# Tuning a minibinder against a SnoaL-like protein

The starting design is a 74-residue minibinder that meets its target, a SnoaL-like protein from Bacteroidota, with an N-terminal loop and two helices.

Target sequence: MKNVTITLLFITQTFSVKSQSVLDSVRRLNSNEFRNDIAIRELIDSFAYYADRTKAQRQAALFVENGTLEIYRSEPDTSKPIVVLKGRKELEEAFKGLEKYNMTFHLNGQNSIKFGDDTTGIVQCLAHHIFFEDGKRILLTEAIRYYDTYTRQNNQWLFVKRKLIIDWEDKRLSTP

Starting binder sequence: NEYENGDDGSSSTDKRFKRTVLEQAGPLAAQLAQLLEEAFEADKKGDPKAKQQIAELLEIAAMLMQVVKNVEAM

The two are predicted to dock like this:
Amino acid sequence: MKNVTITLLFITQTFSVKSQSVLDSVRRLNSNEFRNDIAIRELIDSFAYYADRTKAQRQAALFVENGTLEIYRSEPDTSKPIVVLKGRKELEEAFKGLEKYNMTFHLNGQNSIKFGDDTTGIVQCLAHHIFFEDGKRILLTEAIRYYDTYTRQNNQWLFVKRKLIIDWEDKRLSTP
Amino acid sequence: NEYENGDDGSSSTDKRFKRTVLEQAGPLAAQLAQLLEEAFEADKKGDPKAKQQIAELLEIAAMLMQVVKNVEAM
Repeated sequence: MKNVTITLLFITQTFSVKSQSVLDSVRRLNSNEFRNDIAIRELIDSFAYYADRTKAQRQAALFVENGTLEIYRSEPDTSKPIVVLKGRKELEEAFKGLEKYNMTFHLNGQNSIKFGDDTTGIVQCLAHHIFFEDGKRILLTEAIRYYDTYTRQNNQWLFVKRKLIIDWEDKRLSTP
Repeated sequence: NEYENGDDGSSSTDKRFKRTVLEQAGPLAAQLAQLLEEAFEADKKGDPKAKQQIAELLEIAAMLMQVVKNVEAM
């Protein structure tokens, strides 16, 4: 009697867990949070795309009008930024500076987006820069983390702030 | 190219959202089909919970079909 009851409870529990998992997944697909997550990931990827195409005005337009980008060489809570850009004009001017490279490639990786009082993200990026120095082809690699804050304006997700942390750099000869 | 055109409104984000939903819907439909098969077999064996389980799974399937219908209309 007792063993049959325990076995039946276990079988019922297993099926209920599986069906609840599918229900939760279906409900997630229909959620505003899931739609917003996709849109923010598109925003993050657009930043890298416009950087690599030197579309500086479009890249700056991914920020709110008074949006900021700060660049750090260590953790923001214990260091000062080495660059501070405030507003779309300063952002656009800085993004035009990517023209000094013959090419760039920003590969976005792992990210985490959290919805709360603020909408925030942590984004990893591996950035490659090719340029020529004394006739030698140089590869500059930067391992980057972003600490982002996002907002929605007129059904469009925009950066409020990006804190760009250069975790390390590696400069070497590039062989084609 | 498509990033440049897709940033002007909902078109690029909607396409990415629609693609993602459709890609995830297939595996969920397969999981529902497997769970339904198990519940139908349990019903054949006289499990007293099987009919309620079938009803619950069919309701989830209807939700999934509605989600797919909604994104295909986008």

The binder's loop lies against the target's Tyr49, Tyr50 and Arg58. In the first helix, Arg16 forms salt bridges with the target's Glu42 and Asp45, while Phe17 and Thr20 rest on its Phe34 and Ile38. The rest of that helix and the second cover the target from Phe15 to Asn30.

Every structure and every effect on binding here comes from computation, not experiment. Mutations always refer to the binder.

## Design 1: L64F and V67P

Does the L64F, V67P variant bind more tightly or more loosely than the starting design?

Prediction: Far more loosely. In the second helix, Leu64 touches the target's Val26 and Val67 its Asn30; the variant has no reliable placement. Proline lacks the backbone NH a helix needs, and phenylalanine adds bulk, so either could be responsible.

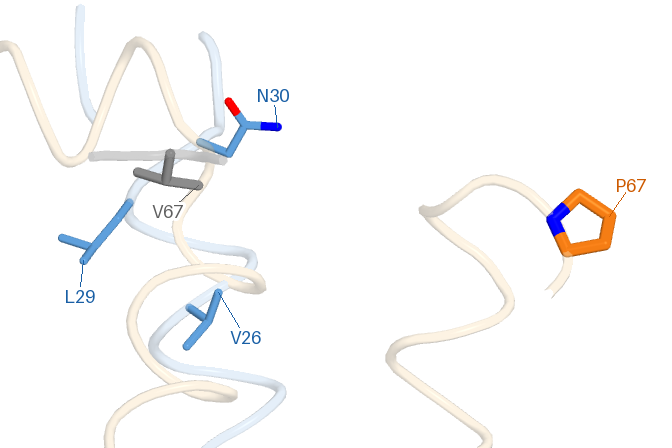
V67P near the target's Val26, Leu29 and Asn30, with the old side chain gray, the new one orange and target residues blue. Only one of the repeated predictions is pictured each time, with dashes for its possible hydrogen bonds; some don't hold up in repeat predictions, and the text doesn't count them.

## Design 2: E4R and D7F

Do E4R and D7F undermine what the starting design does well?

Prediction: Yes, severely, leaving the binding mode uncertain. In the loop, Glu4 touches the target's Tyr49 and makes a backbone hydrogen bond with its Arg58, which an arginine might repel. Phenylalanine cannot reproduce Asp7's hydrogen bond to the target's Tyr50.

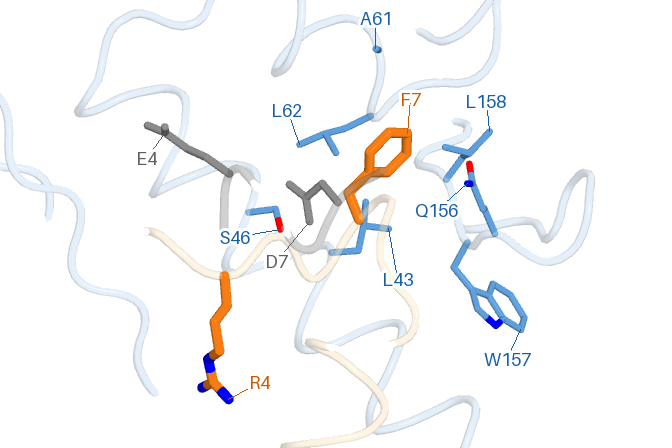
D7F and E4R with the target's Leu43, Ser46 and Trp157.

## Design 3: L28K and V67I

In which direction do L28K and V67I shift affinity?

Prediction: Sharply downward, with no dependable complex. Leu28, in the first helix, lies against the target's Ser25, where lysine may be too polar. Isoleucine adds only one carbon to Val67, by the target's Asn30, but cannot be ruled out as the cause.

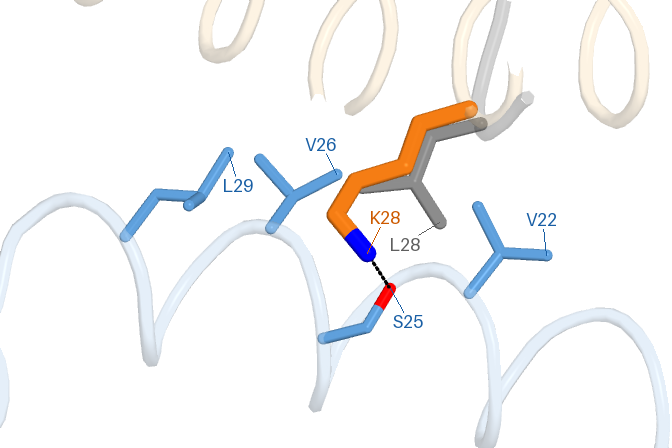
L28K beside the target's Val22, Ser25, Val26 and Leu29.

## Design 4: D7G and Q24F

If you tried D7G and Q24F, what would you anticipate for binding?

Prediction: A steep decline, and no clear docking position. Glycine removes the side chain at Asp7, the partner of the target's Tyr50, and may loosen the loop. In the first helix, a rigid ring may not fit where Gln24 meets the target's Leu29.

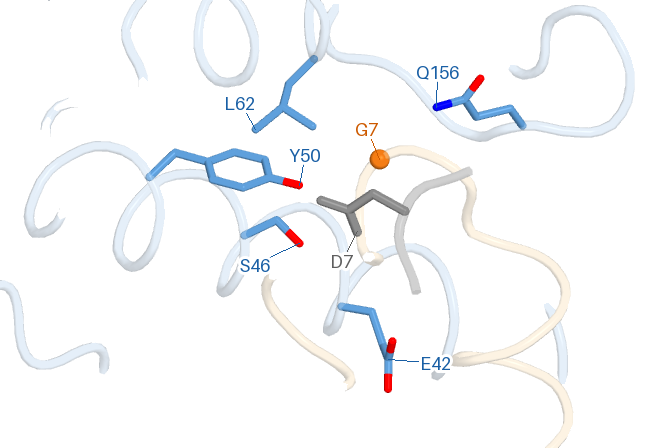
D7G with the target's Glu42, Ser46 and Tyr50.

## Design 5: Q24Y and L28I

How does the Q24Y, L28I variant compare in affinity with the starting design?

Prediction: It falls far short, and its placement is unresolved. A second aromatic replacement for Gln24 hints at limited room by the target's Leu29. However, isoleucine also branches closer to the backbone than Leu28 and may sit differently against the target's Ser25.

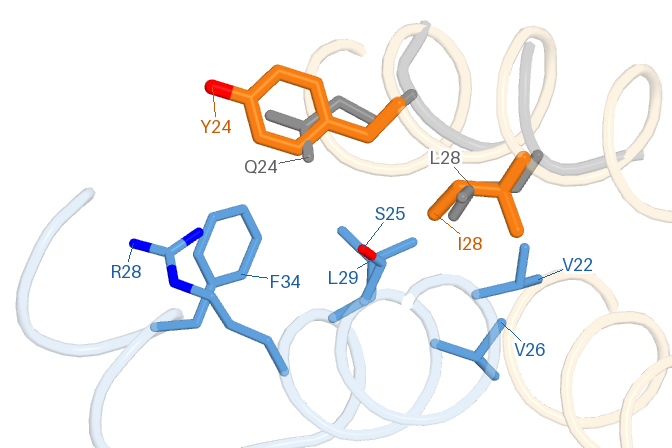
Q24Y and L28I near the target's Ser25, Val26, Leu29 and Phe34.

## Design 6: S12A and R16S

Do S12A and R16S make binding tighter or looser?

Prediction: Much looser, without a trustworthy pose. Both first-helix residues engage the target's Glu42, Ser12 through a hydrogen bond and Arg16 through a salt bridge. Arg16 also reaches its Asp45 and Ile38. The smaller replacements probably leave this acidic patch without a partner.

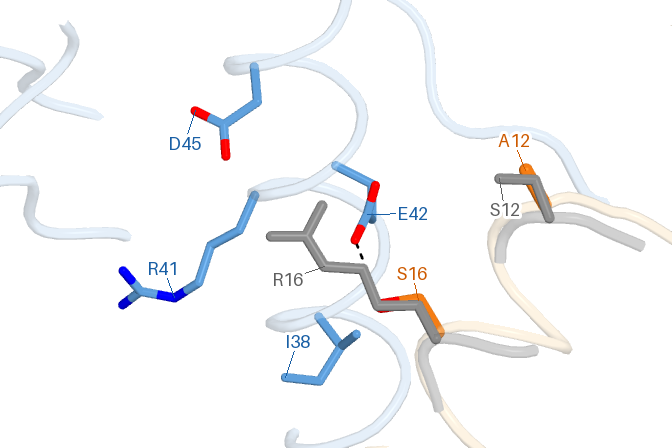
R16S and S12A facing the target's Ile38, Arg41, Glu42 and Asp45.

## Design 7: F17H and L64M

Do F17H and L64M undermine the existing interface?

Prediction: Yes, badly; no convincing complex forms. Phe17 nestles among the target's Phe34, Arg35 and Ile38, a site that histidine's smaller, more polar ring may fill poorly. Methionine also brings a more flexible chain to Leu64's contact with the target's Val26.

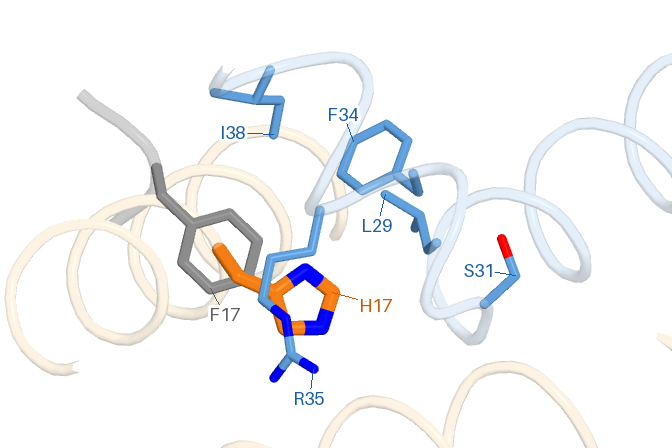
F17H among the target's Phe34, Arg35 and Ile38.

## Design 8: L57Y and M74E

Which way do L57Y and M74E move affinity?

Prediction: Upward. In the second helix, Leu57 touches the target's Phe15, whereas Tyr57 lies on its Ser19. At the C-terminus, Met74 only grazes the target's Arg35, but the oppositely charged Glu74 forms a salt bridge with it.

The binder's Glu56 also gains a hydrogen bond to the target's Ser19, and Ile60 reaches its Val22 and Val26, while Leu35 and Gln53 leave its Phe15. The benefit cannot be assigned to one mutation. Both carry forward in the best design so far.

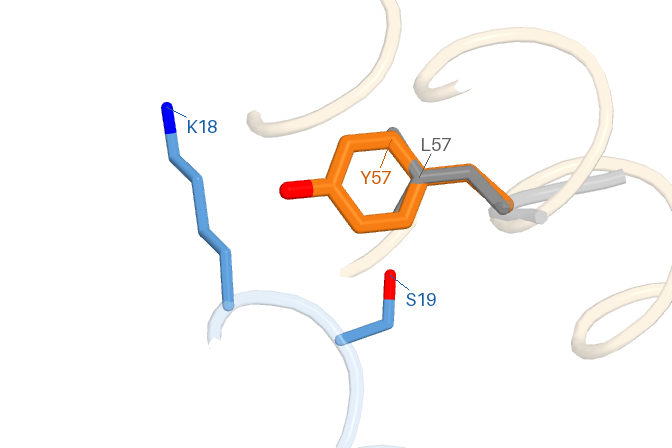
L57Y beside the target's Lys18 and Ser19.

## Design 9: Y3R and T20D

What would you expect Y3R and T20D to do to binding?

Prediction: A large decline, with the binder's position in doubt. Arginine removes the loop ring that Tyr3 lays on the target's Tyr49. Aspartate puts a charge where Thr20 meets the target's Phe34 and Ile38, probably an unwelcoming hydrophobic setting.

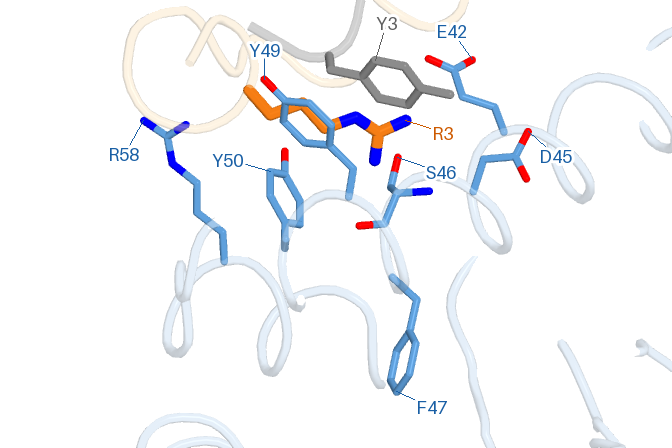
Y3R near the target's Asp45, Tyr49 and Tyr50.

## Design 10: Q31M and E59D

How does the Q31M, E59D variant compare in affinity with the best design so far?

Prediction: It falls well short and finds no settled pose. Gln31, in the first helix, touches the target's Val22, and Glu59, in the second, its Phe15. Aspartate is shorter and less helix-friendly than glutamate, but the contacts do not explain so large a loss.

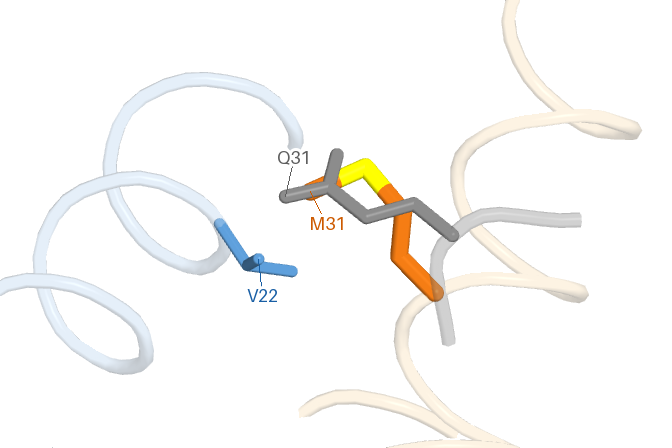
Q31M next to the target's Val22.

## Design 11: E59L and E74D

Does the E59L, E74D variant bind more tightly or more loosely than the best design so far?

Prediction: Neither; it binds about as well. Hydrophobic Leu59 keeps Glu59's contact with the target's Phe15 and adds its Leu8. The shorter Asp74 loses the salt bridge and only brushes the target's Arg35. The effects may cancel, or both may be small. Neither mutation is kept.

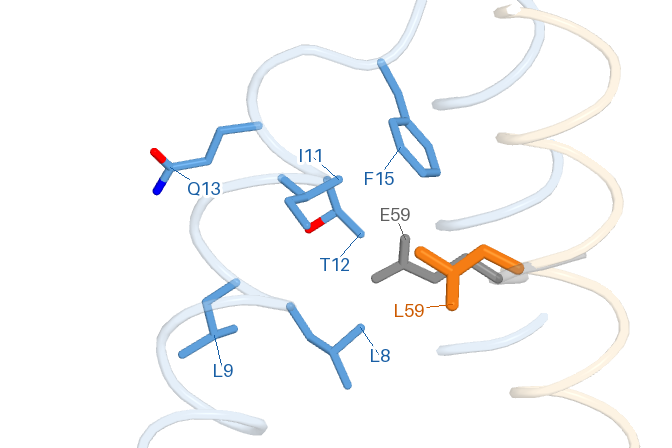
E59L with the target's Leu8 and Phe15.

## Design 12: E4L and E56H

Do E4L and E56H undermine the best design so far?

Prediction: Yes, heavily, and no pose is credible. Glu4 now only skims the target's Tyr49, but Glu56, in the second helix, touches its Phe15 and hydrogen-bonds to its Ser16 and Ser19. Histidine may be unable to reproduce that network, though the leucine could also matter.

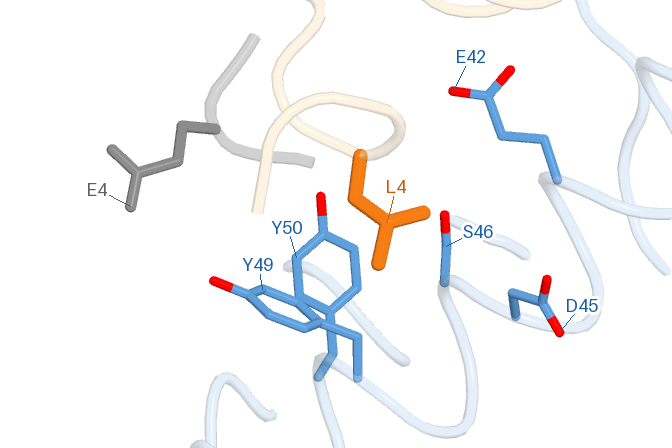
E4L near the target's Asp45, Tyr49 and Tyr50.

## Design 13: L32Y and Q66D

In which direction do L32Y and Q66D shift affinity?

Prediction: Steeply downward, with the docking left unclear. Tyrosine may be too large where Leu32, in the first helix, meets the target's Val22. Gln66 has no lasting target contact, though aspartate could destabilize the second helix.

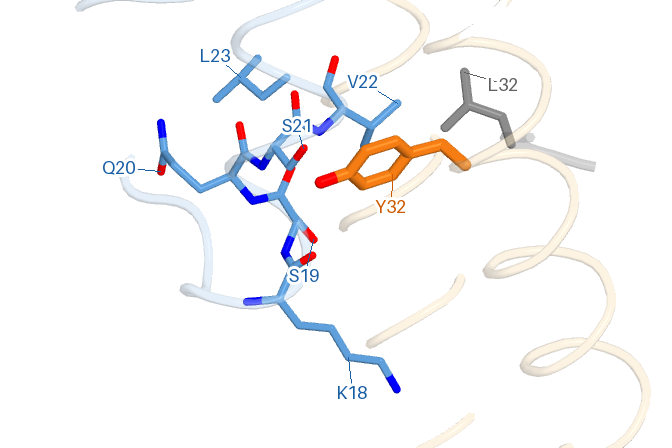
L32Y near the target's Ser19, Val22 and Leu23.

## Design 14: L35M and Q66R

If you tried L35M and Q66R, how would you expect binding to respond?

Prediction: Essentially no change. In the first helix, Leu35 hardly reaches the target's Val22, while the longer Met35 packs against both its Lys18 and Val22. The binder's Leu28 loses the target's Val26, perhaps offsetting this. Like Gln66, Arg66 finds no steady partner. Neither mutation is retained.

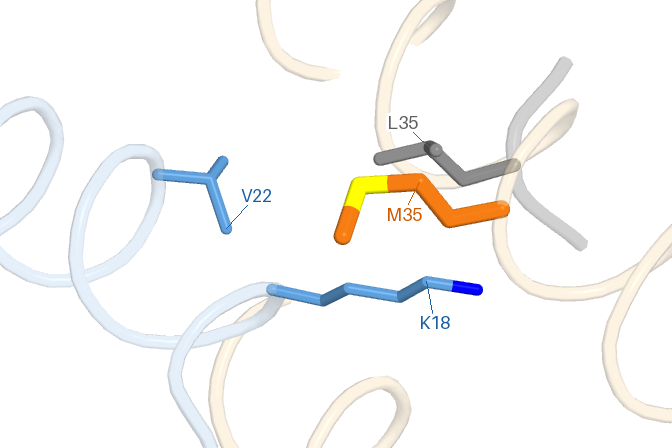
L35M against the target's Lys18 and Val22.

## Design 15: F17Y and M63E

How does the F17Y, M63E variant compare in affinity with the best design so far?

Prediction: It outperforms that design. Tyr17 preserves Phe17's packing on the target's Phe34, Arg35 and Ile38, and adds a hydrogen bond to the backbone of its Leu29. In the second helix, Met63 touches the target's Leu23; Glu63 instead lies along its Val26 and Arg27, forming a salt bridge with the arginine.

The binder's Tyr3 gains a backbone hydrogen bond with the target's Tyr50, while Ser12 loses its bond to Glu42 and Val67 its contact with Leu29. Each mutation adds a polar partnership, so either may help. Both join the best design so far.

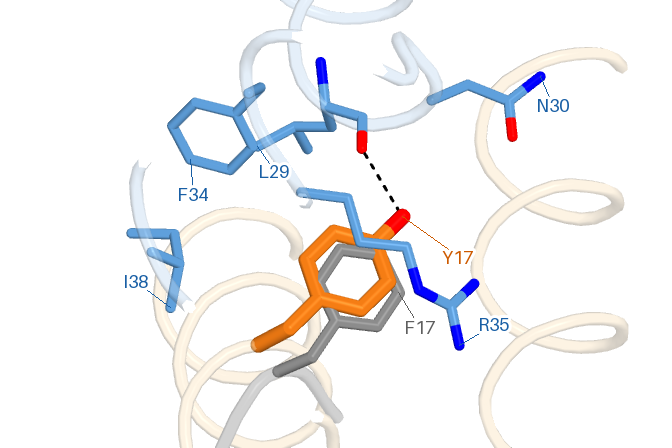
F17Y with the target's Leu29, Phe34, Arg35 and Ile38.

## Design 16: Y3F and S10N

Do Y3F and S10N tighten or loosen binding?

Prediction: Neither; it stays about the same. Phe3 keeps the contact with the target's Tyr49 and adds its Asp45 and Ser46, but lacks the backbone bond to its Tyr50. Neither Ser10 nor Asn10, in the loop, holds a target contact. Tyr3's hydroxyl seems dispensable, but this pair is not adopted.

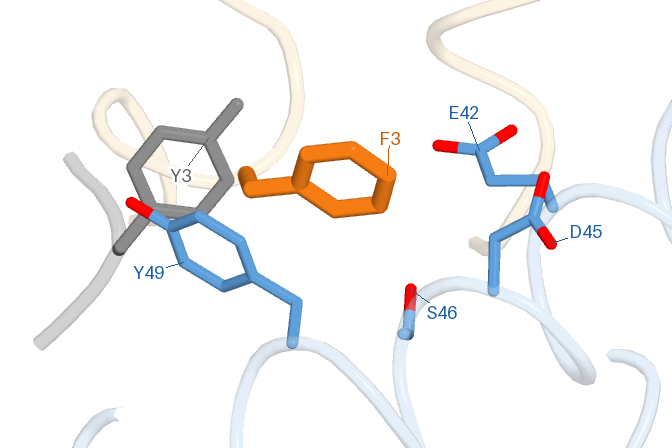
Y3F beside the target's Asp45, Ser46 and Tyr49.

## Design 17: Y3F and T13V

Do Y3F and T13V undermine the best design so far?

Prediction: No, they build on it. Phe3 rests on the target's Asp45 and Tyr49, again without the Tyr50 bond. In the first helix, valine swaps Thr13's hydroxyl for a methyl, keeping the target's Ala39 and adding its Glu42.

The binder's Ser12 regains its hydrogen bond to the target's Glu42, and Arg16 reaches its Arg41. Three pairings disappear, binder residue first: Asp14 with Arg35, Gln31 with Val22, and Val67 with Asn30. Since Y3F with S10N changes little, T13V is the likelier contributor, though it is not tested alone. Both mutations carry forward.

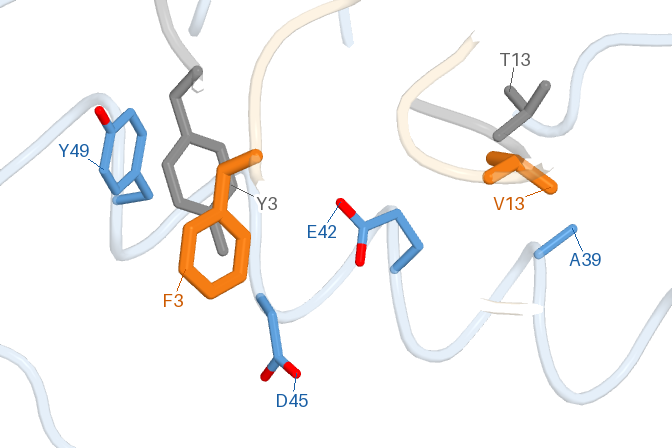
Y3F and T13V with the target's Ala39, Glu42, Asp45 and Tyr49.

## Design 18: Y17N and E59L

Which way do Y17N and E59L move affinity?

Prediction: Far downward, with no reliable pose. Asparagine is too small to match Tyr17's packing on the target's Phe34, Arg35 and Ile38, and probably cannot repeat its hydrogen bonds to Leu29 and Arg35. E59L, by the target's Phe15, is tolerated in design 11, so the lost ring is the likelier cause.

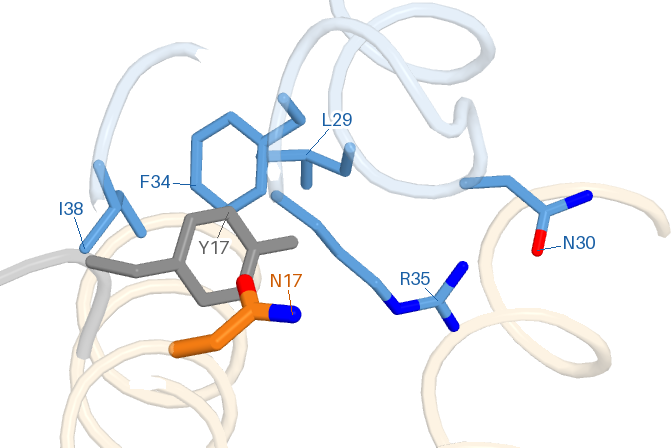
Y17N among the target's Leu29, Phe34, Arg35 and Ile38.

## What this target wants from a binder

Design 17 is the best overall, carrying Y3F, T13V, F17Y, L57Y, M63E and M74E. It is predicted to bind far better than the start, with a confidently modelled interface.

Final binder sequence: NEFENGDDGSSSVDKRYKRTVLEQAGPLAAQLAQLLEEAFEADKKGDPKAKQQIAEYLEIAAELMQVVKNVEAE

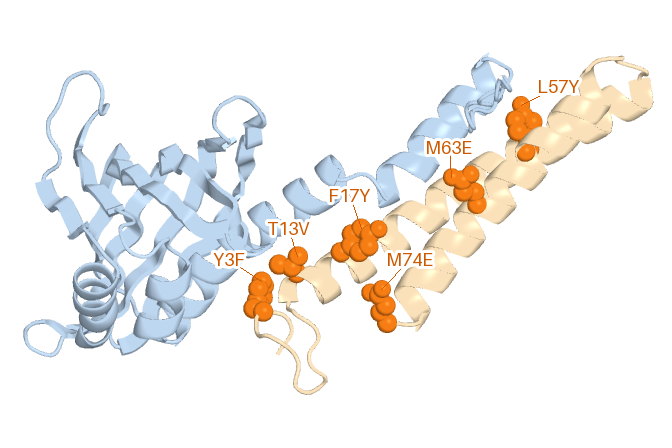
The final complex, with the target pale blue, the binder pale orange and side chains that differ from the start as orange spheres.

The predictions favor a large aromatic residue at binder position 17, with tyrosine covering the target's Phe34, Arg35 and Ile38 while bonding to the Leu29 backbone. Nearby, they favor arginine at 16 for the target's Glu42 and Asp45, supported by the binder's Ser12, Val13 and Thr20. An aromatic ring at 3 suits the target's Tyr49.

Along the other half of the interface, the binder's Leu28, Leu32, Ile60 and Leu64 cover the hydrophobic surface around the target's Val22, Leu23 and Val26. At its edges, the predictions favor Glu56 for the target's Ser16 and Ser19, Tyr57 against its Ser19, and Glu63 for its Arg27. Glu74 remains, but its salt bridge is absent from the final interface.

Because mutations come in pairs, the cautions are inferences. The predictions argue against small polar residues at binder position 17, removing the charge at 16, replacing Glu56, adding charge at 20 or 28, placing rings at 24, 32 or 64, and putting proline in the second helix. Extra contacts alone, as at 35 and 59, need not raise predicted affinity.